# A minibinder for a Vibrionaceae pentapeptide repeat-containing protein

The target was a pentapeptide repeat-containing protein from Vibrionaceae, or possibly one domain of it.

Target sequence: MRISLYSLVLLSAPFSIAEELPFPTINGCEMKPYTQCTEMDFSGQDLSNLELTGADFQRSNFRGANLSHSILKNANLKKADFTQAKLFRTDLRHANARVAKFDKAKMKAIKGWAMFAQVASFNGADLTGANLEFARVSKATFHGAILEAANLEMVWATKTDFFKSNMRNSNLQEAKFYGANLKDVDMTGSRKHYAIFQDANMQDCTHCPHNW

Starting binder sequence: MAEIKIKQVGDKTYTFVLFIDEKNSNGFYPLLIFKDNSSKPVEFAAETLEELKEFAEDYLVKLKRKAK

Predicted starting complex, target first:
């Protein structure tokens, strides 16, 4: 079995080198799955392309940080600040982002399936093409947010404030807008089958359903 | 350890596997939903079992609407 012996030695050397490389440590936080790094300052840091599934980053500062292509599935992001962060294609599935700030964040094409963002702020955020299917965003704010081509199917947006947001070509099927503020929203080209608009403010809402 | 519920929607079988004892270190309970014999489930996760059951109910509504 000459191949198996020599292959093990050669593979061991590359694997040993890779196993000896630590996870990146940034500001005292080891950047690995399930890391516990609450109340940390990561502002302006390059945190792109990292595997951070299940990380606890609650109350941490990510202002202006780059998290593009990073995986934050199941992460605890409660009250974290992502103002002006780059979150291109960031994986936030099942993340707990309650009360987090995403104001002016660049969030194109995020994977936000079933994320929790109640009471979060997305004012001025770019969520073009974001997947927010099944997301919970009740009482969140989206003032002037770009939700063009976003998937909001089955979203729960009770009392959510979408004032002046762009929802062009979005998927709003089964979305729940109970008591939401949809004033000055543009829904041109959106899919709205079975969406609920009970008690929503639809003043000046472009191509929005009428209460028939 | 796990609650397993099997739902028929149209001619498809969906197996809902709720892991009630496998809460991870961040307090999340997983729910996996398998269509027929698929090995690639739809995943949900939530901090409470109640929230996870709400996702299960929502997904079942979606499935029933698609089967019409």
């Amino acid at each position: 079995m000459r191949i198996s012996l020599y292959s093990l030695v050669l593979l061991s050397a590359p694997f040993s080198i890779a196993e000896e490389l630590p996870f990146p440590t940034i500001n005292g936080c080891e950047m690995k799955p399930y890391t516990q790094c609450t109340e940390m300052d990561f502002s302006g840091q390059d945190l792109s392309n990292l595997e951070l599934t299940g990380a606890d980053f609650q109350r941490s500062n990510f202002r202006g940080a780059n998290l593009s292509h990073s995986i934050l599935k199941n992460a605890n992001l409660k009250k974290a600040d992502f103002t002006q962060a780059k979150l291109f294609r960031t994986d936030l599935r099942h993340a707990n982002a309650r009360v987090a700030k995403f104001d002016k964040a660049k969030m194109k094409a995020i994977k936000g399936w079933a994320m929790f963002a109640q009471v979060a702020s997305f004012n001025g955020a770019d969520l073009t093409g974001a997947n927010l299917e099944f997301a919970r965003v009740s009482k969140a704010t989206f003032h002037g947010a770009i939700l063009e081509a976003a998937n909001l199917e089955m979203v729960w947006a009770t009392k959510t404030d979408f004032f002046k947001s762009n929802m062009r070509n979005s998927n709003l099927q089964e979305a729940k807008f109970y008591g939401a503020n949809l004033k000055d929203v543009d829904m041109t080209g959106s899919r709205k089958h079975y969406a609920i608009f009970q008690d929503a403010n639809m003043q000046d809402c472009t191509h929005c359903p009428h209460n028939w | 350890m796990a609650e397993i519920k099997i739902k028929q929607v149209g001619d498809k079988t969906y197996t809902f596997v709720l892991f009630i004892d496998e809460k991870n270190s961040n307090g999340f309970y997983p729910l996996l939903i398998f269509k027929d014999n698929s090995s690639k489930p739809v995943e949900f996760a939530a901090e409470t079992l109640e929230e996870l059951k709400e996702f299960a109910e929502d997904y079942l509504v979606k499935l029933k609407r698609k089967a019409k």

All structures and effects on binding described here were computed, and none was measured at the bench.

## The loop near target N96 and the end of the helix

The first candidate changed F to W at binder position 28 and was predicted to weaken binding greatly. In the starting design, this loop phenylalanine rested against target N96. Tryptophan keeps an aromatic face but needs more room, and with it the binder could not be placed reliably. The larger ring may have fitted poorly in these surroundings, and the starting design remained the parent sequence.

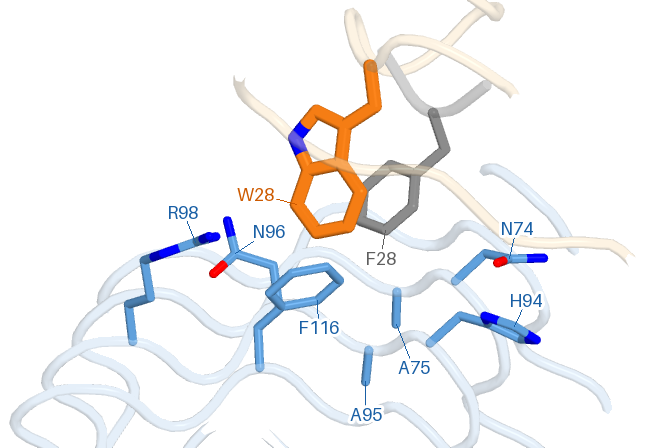
F to W at position 28 near target H94, N96, R98 and F116, with the old side chain in gray, the new one in orange and target residues in blue. In every panel, a dashed line is a polar contact in that particular model; a bond that most other predictions lack is treated as absent in the text.

Changing R to F at position 65, late in the binder's helix, left predicted binding essentially unchanged. The arginine had lain against target E174 and Y194 and formed a salt bridge with E174. Phenylalanine touched both without the charge pair, so either the bridge added little or the ring made up for it. The mutation was not kept.

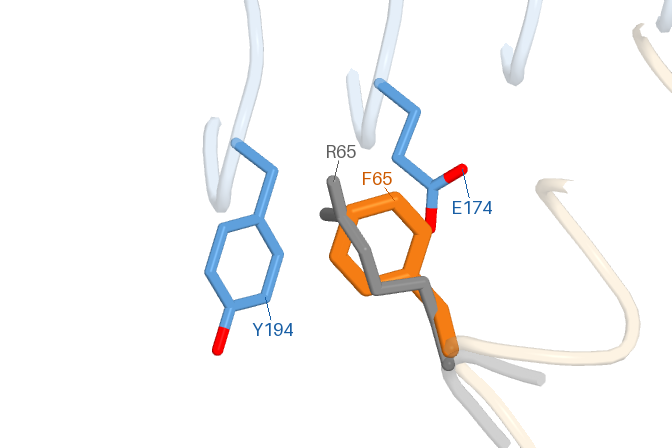
R to F at position 65, with target E174 and Y194.

## The fourth strand and its surroundings

A candidate combining F to L at position 44, V to L at position 61 and K to Y at position 68 scored below the parent sequence. Binder F44, on the fourth strand, had nestled against target W113, A114 and F134. In the helix, binder V61 had met target M154, while the terminal K68 had no regular partner. The modelled complex was too uncertain to interpret, and the loss could not be assigned to any one mutation.

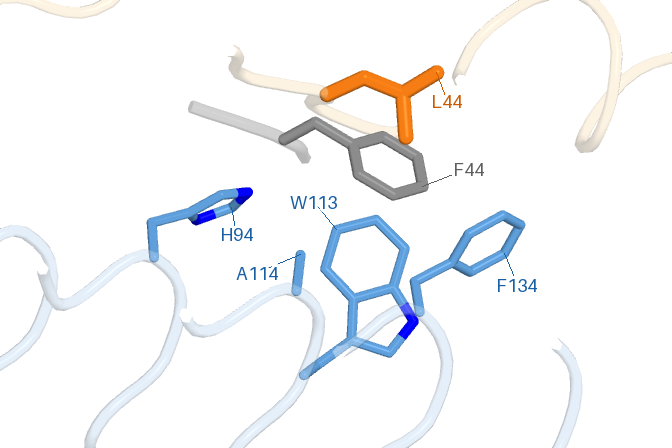
F to L at position 44, with target H94, W113, A114 and F134.

On its own, F to M at position 44 was predicted to weaken binding severely, and it left no dependable binding mode. Methionine is hydrophobic, but it is flexible and lacks a flat face. The patch formed by target W113, A114 and F134 therefore seemed to need the shape of a ring as well as a nonpolar surface.

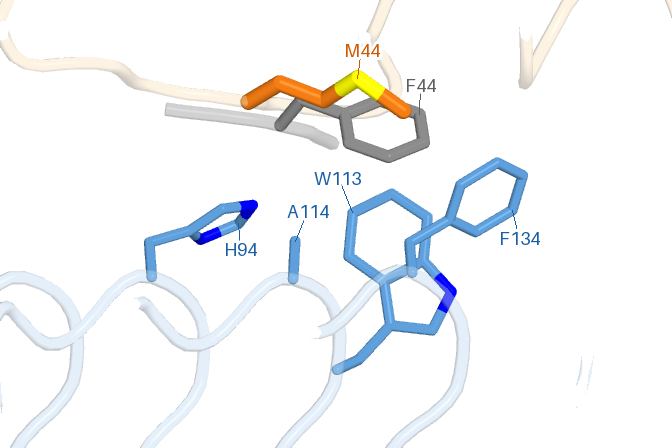
F to M at position 44, beside target H94, W113, A114 and F134.

With A to K at position 2, the binder scored above the parent sequence, and K2 was carried forward. Neither side chain at this first-strand position made a lasting contact with the target, so the contacts did not explain the gain.

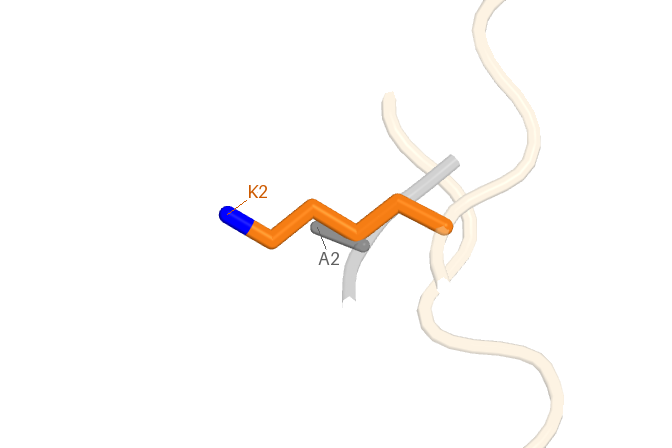
A to K at position 2, with no target residue near enough to draw.

The next candidate carried E to I at position 43, F to V at position 44 and R to N at position 65, and it scored far below the new parent sequence. Binder E43 had hydrogen-bonded through its backbone to target H94 and W113, which isoleucine could in principle also do. The other mutations removed the ring facing target W113 and F134 and the charge paired with target E174. No trustworthy arrangement emerged. Given the methionine result, losing F44 was the likeliest cause, though it was not isolated here.

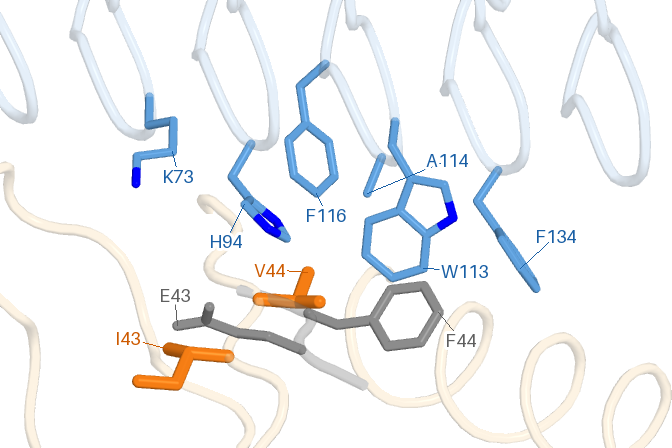
F to V at position 44 and E to I at position 43, near target H94, W113, A114 and F134.

F to W at position 28, now in the presence of K2, was again predicted to weaken binding sharply. In this parent sequence F28 only grazed target H94, N96 and F116, yet enlarging it left the binder without a well-defined placement. A loosely packed side chain was apparently no guarantee that a bigger one would help by itself.

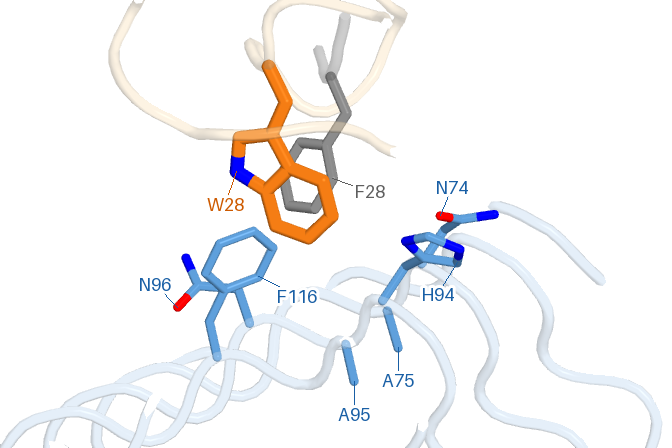
F to W at position 28, with target N74, H94, N96 and F116.

Together, N to Q at position 26, F to Y at position 34 and K to Y at position 62 scored far below the parent sequence. The binder's loop residue N26 had touched target G54 and hydrogen-bonded to the backbone of target N74. Its helix residue K62 had paired with target E133 and leaned on target F134, while its third-strand F34 had no stable contact. A longer amide might have spoiled the hydrogen bond, and tyrosine could not keep the salt bridge, but the predicted complex was too unreliable to check either idea.

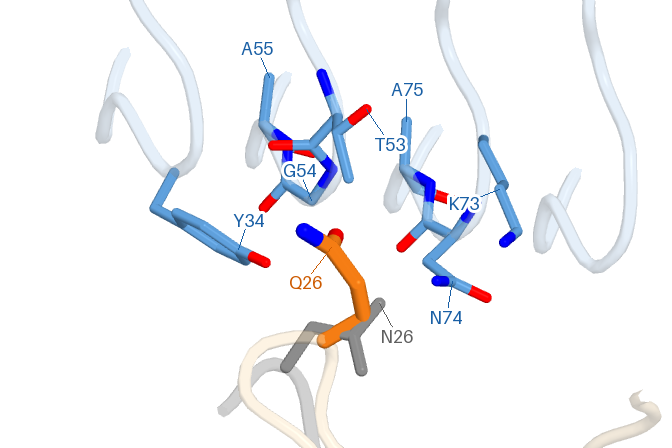
N to Q at position 26, overlaid on the parent sequence's pose, near target Y34, G54 and N74.

## The first strand and the contacts around target H94

Reversing a charge, K to E at position 7, was predicted to weaken binding substantially. Neither residue on this first strand engaged the target consistently, but contacts changed elsewhere. Binder E51 lost its salt bridge to target R98 and met target W156, binder A45 left target H94, and binder E43 lost its backbone hydrogen bond to target W113. Binder F28 meanwhile settled against target N96 and F116. The effect looked indirect, perhaps acting through the binder's fold or overall charge.

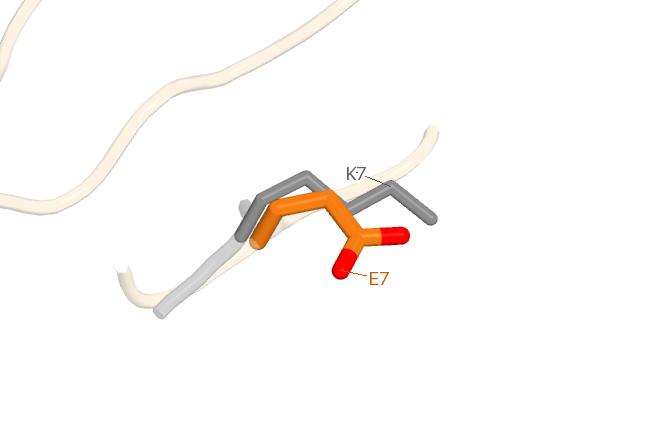
K to E at position 7, with no target residue within drawing range.

A to V at position 45 scored about level with the parent sequence and was not retained. Both side chains sat against target H94, so this fourth-strand site appeared to tolerate a little extra bulk. Elsewhere, binder D58 gained a salt bridge to target K176, and the backbone bond from binder E43 to target W113 disappeared.

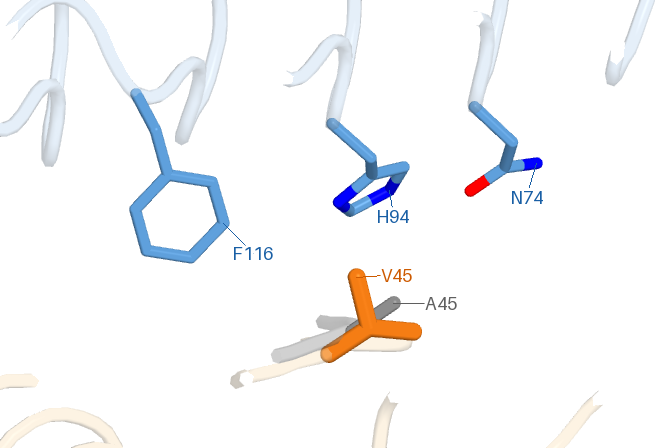
A to V at position 45, with target N74, H94 and F116.

Combining F to W at position 28, A to V at position 45 and K to Q at position 68 was predicted to strengthen binding, and all three entered the parent sequence. Binder W28 now lay against target N96 and F116, which phenylalanine had only skimmed. Binder V45 stayed on target H94 and the terminal Q68 brushed target Y194, although binder E43 again lost its bond to target W113.

On the same background, tryptophan alone had been very damaging and valine alone neutral, so the mutations seemed to depend on one another. Valine may have helped seat the larger ring, but Q68 was never tested separately, and no single mutation could take the credit.

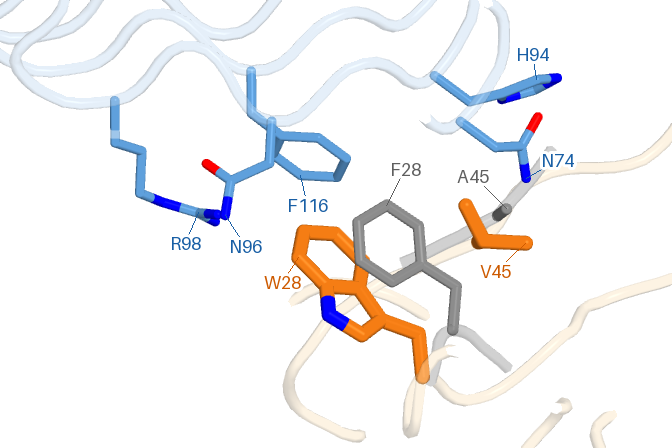
F to W at position 28 and A to V at position 45, with target H94, N96, R98 and F116.

## The aromatic patch and the face of the helix

F to L at position 44, this time alone, scored far below the updated parent sequence. Phenylalanine had still been resting on target W113, A114 and F134, whereas the leucine variant found no convincing placement. As with methionine, an aliphatic side chain appeared unable to stand in for the ring.

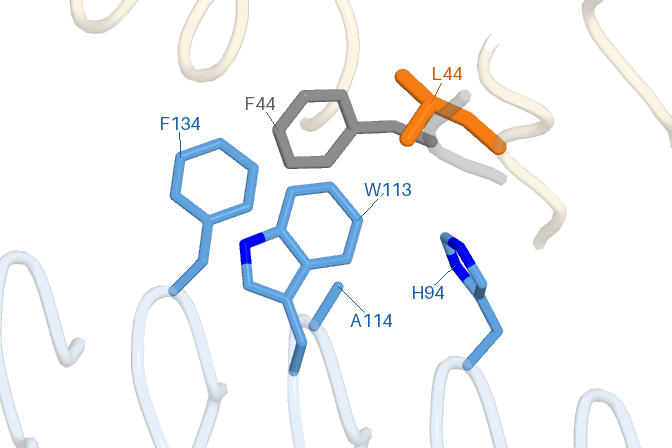
F to L at position 44, near target H94, W113, A114 and F134.

In the helix, E to Q at position 54 was predicted to weaken binding markedly. The glutamate had only just reached target R136, and the glutamine lay against target W156 instead. Binder F44 exchanged target F134 for R136, and binder V45 picked up target F116 and a backbone hydrogen bond to R136. Binder E51 lost its bridge to target R98, and binder F55 left target A114. The negative charge may have helped align the helix near the target's arginines despite making so little direct contact.

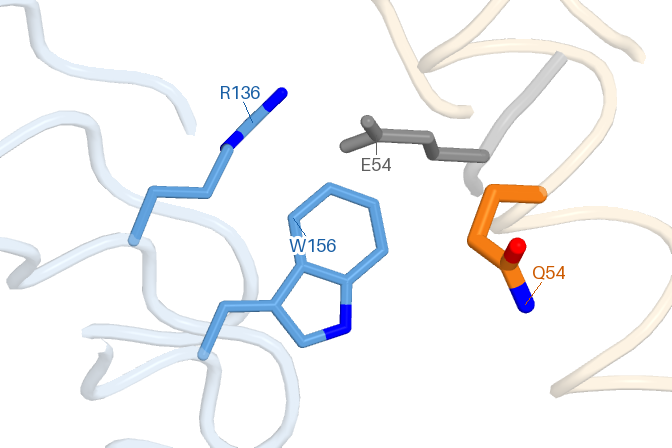
E to Q at position 54, with target R136 and W156.

The candidate with V to K at position 61 scored far below the parent sequence. Lysine still touched target M154, as valine had, and binder D58 gained a salt bridge to target K176, so the contacts offered no clear cause. One possibility was the cost of holding a charged side chain against a nonpolar methionine.

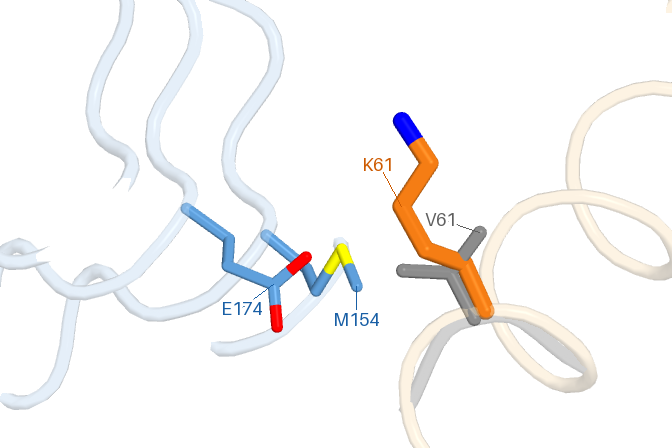
V to K at position 61, with target M154 and E174.

## The third strand and the edge at target W113

F to Y at position 34, now by itself, was predicted to strengthen binding and joined the parent sequence. Neither ring held a persistent contact with the target. The added hydroxyl may have suited the binder's own fold, but the interface gave no explanation. The result also suggested that the earlier loss involving Y34 had come from the accompanying mutations at positions 26 or 62.

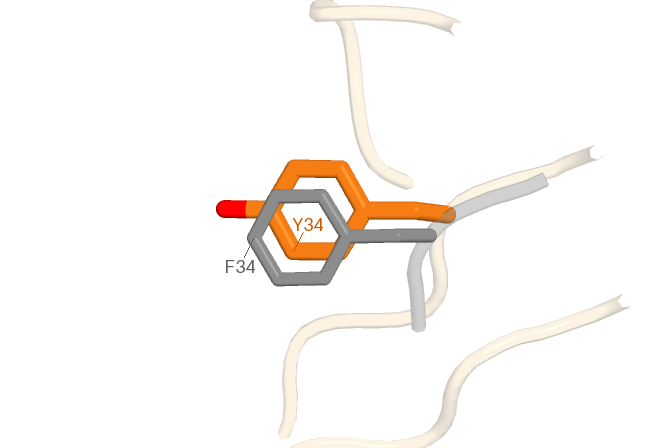
F to Y at position 34, with no target residue close enough to show.

A candidate with W to F at position 28, V to D at position 42 and K to Y at position 62 scored far below the parent sequence, and the binder shifted on the target. Its F28 only skimmed target N76 and N96, giving up the tryptophan's contact with F116, and its D42 lost the valine's hold on target W113. Binder Y62 replaced the salt bridge with hydrogen bonds to target W113 and E133, and also lay against F134 and M154.

Elsewhere, binder F44 left target F134 and met H94, binder V45 came off H94, binder Y59 reached target W113, and binder N26 lost its bond to target N74. The new contacts apparently did not compensate for the displaced ones, though the mutations' separate effects were unknown.

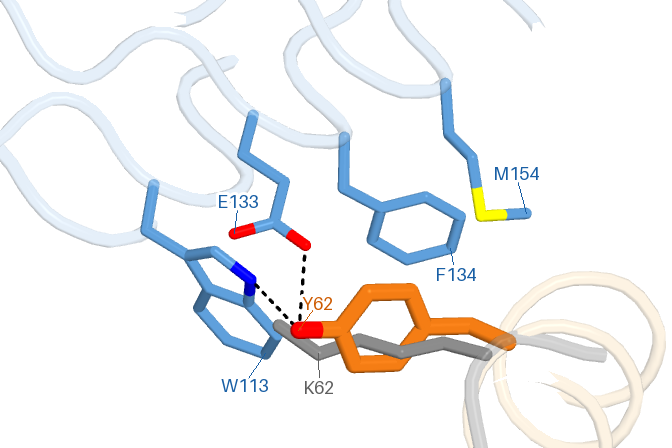
K to Y at position 62, with the old binder overlaid on the new pose, near target W113, E133, F134 and M154.

V to L at position 42 was predicted to weaken binding greatly. Leucine kept the contact with target W113, and binder D58 gained a bridge to target K176, so the contacts did not account for the drop. Valine's compact, beta-branched shape favors strands and may have suited the fourth strand better than either leucine or aspartate.

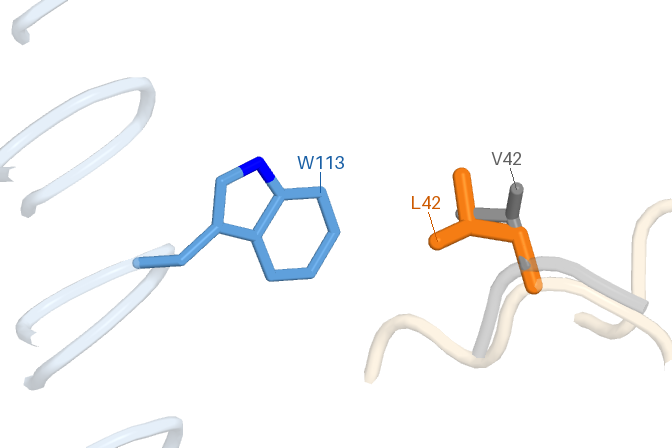
V to L at position 42, beside target W113.

## What this target wants from a binder

The best design scored far above the start and had a confidently predicted interface. It carried A to K at position 2, F to W at position 28, F to Y at position 34, A to V at position 45 and K to Q at position 68.

Final binder sequence: MKEIKIKQVGDKTYTFVLFIDEKNSNGWYPLLIYKDNSSKPVEFVAETLEELKEFAEDYLVKLKRKAQ

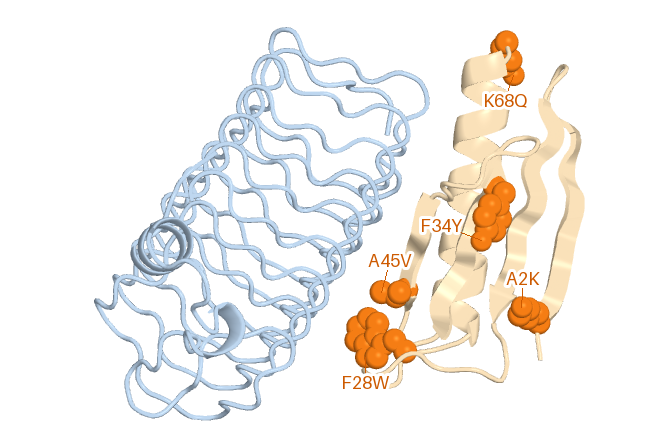
The whole final complex, with the target in pale blue, the binder in pale orange and the side chains that differ from the start as orange spheres.

The predictions favored an aromatic center, with binder F44 on target W113, A114 and F134. Binder F55 and Y59 also met target F134, though neither was varied. Compact valines flanked this center, at position 42 on target W113, position 45 on H94 and position 61 on M154. Tryptophan at position 28, against target N96 and F116, was favored only when introduced with V45 and Q68.

Around the center, the modelled interface matched charges. Binder E47 and E51 paired with target R98, binder D58 with R136, binder K62 with E133 and binder R65 with E174, although phenylalanine served about as well at position 65. Hydrogen bonds joined binder N26 to the backbone of target N74 and binder D58 to target W156. The predictions also preferred binder K2, K7, Y34 and E54, despite their having little or no target contact.

The changes to avoid, by these predictions, were removing the ring at position 44, putting leucine at 42 or lysine at 61, neutralizing E54 and reversing the charge of K7. An added contact was a poor guide by itself, since the salt bridge from binder D58 to target K176 was gained only by candidates that scored level with their parent sequence or far below it.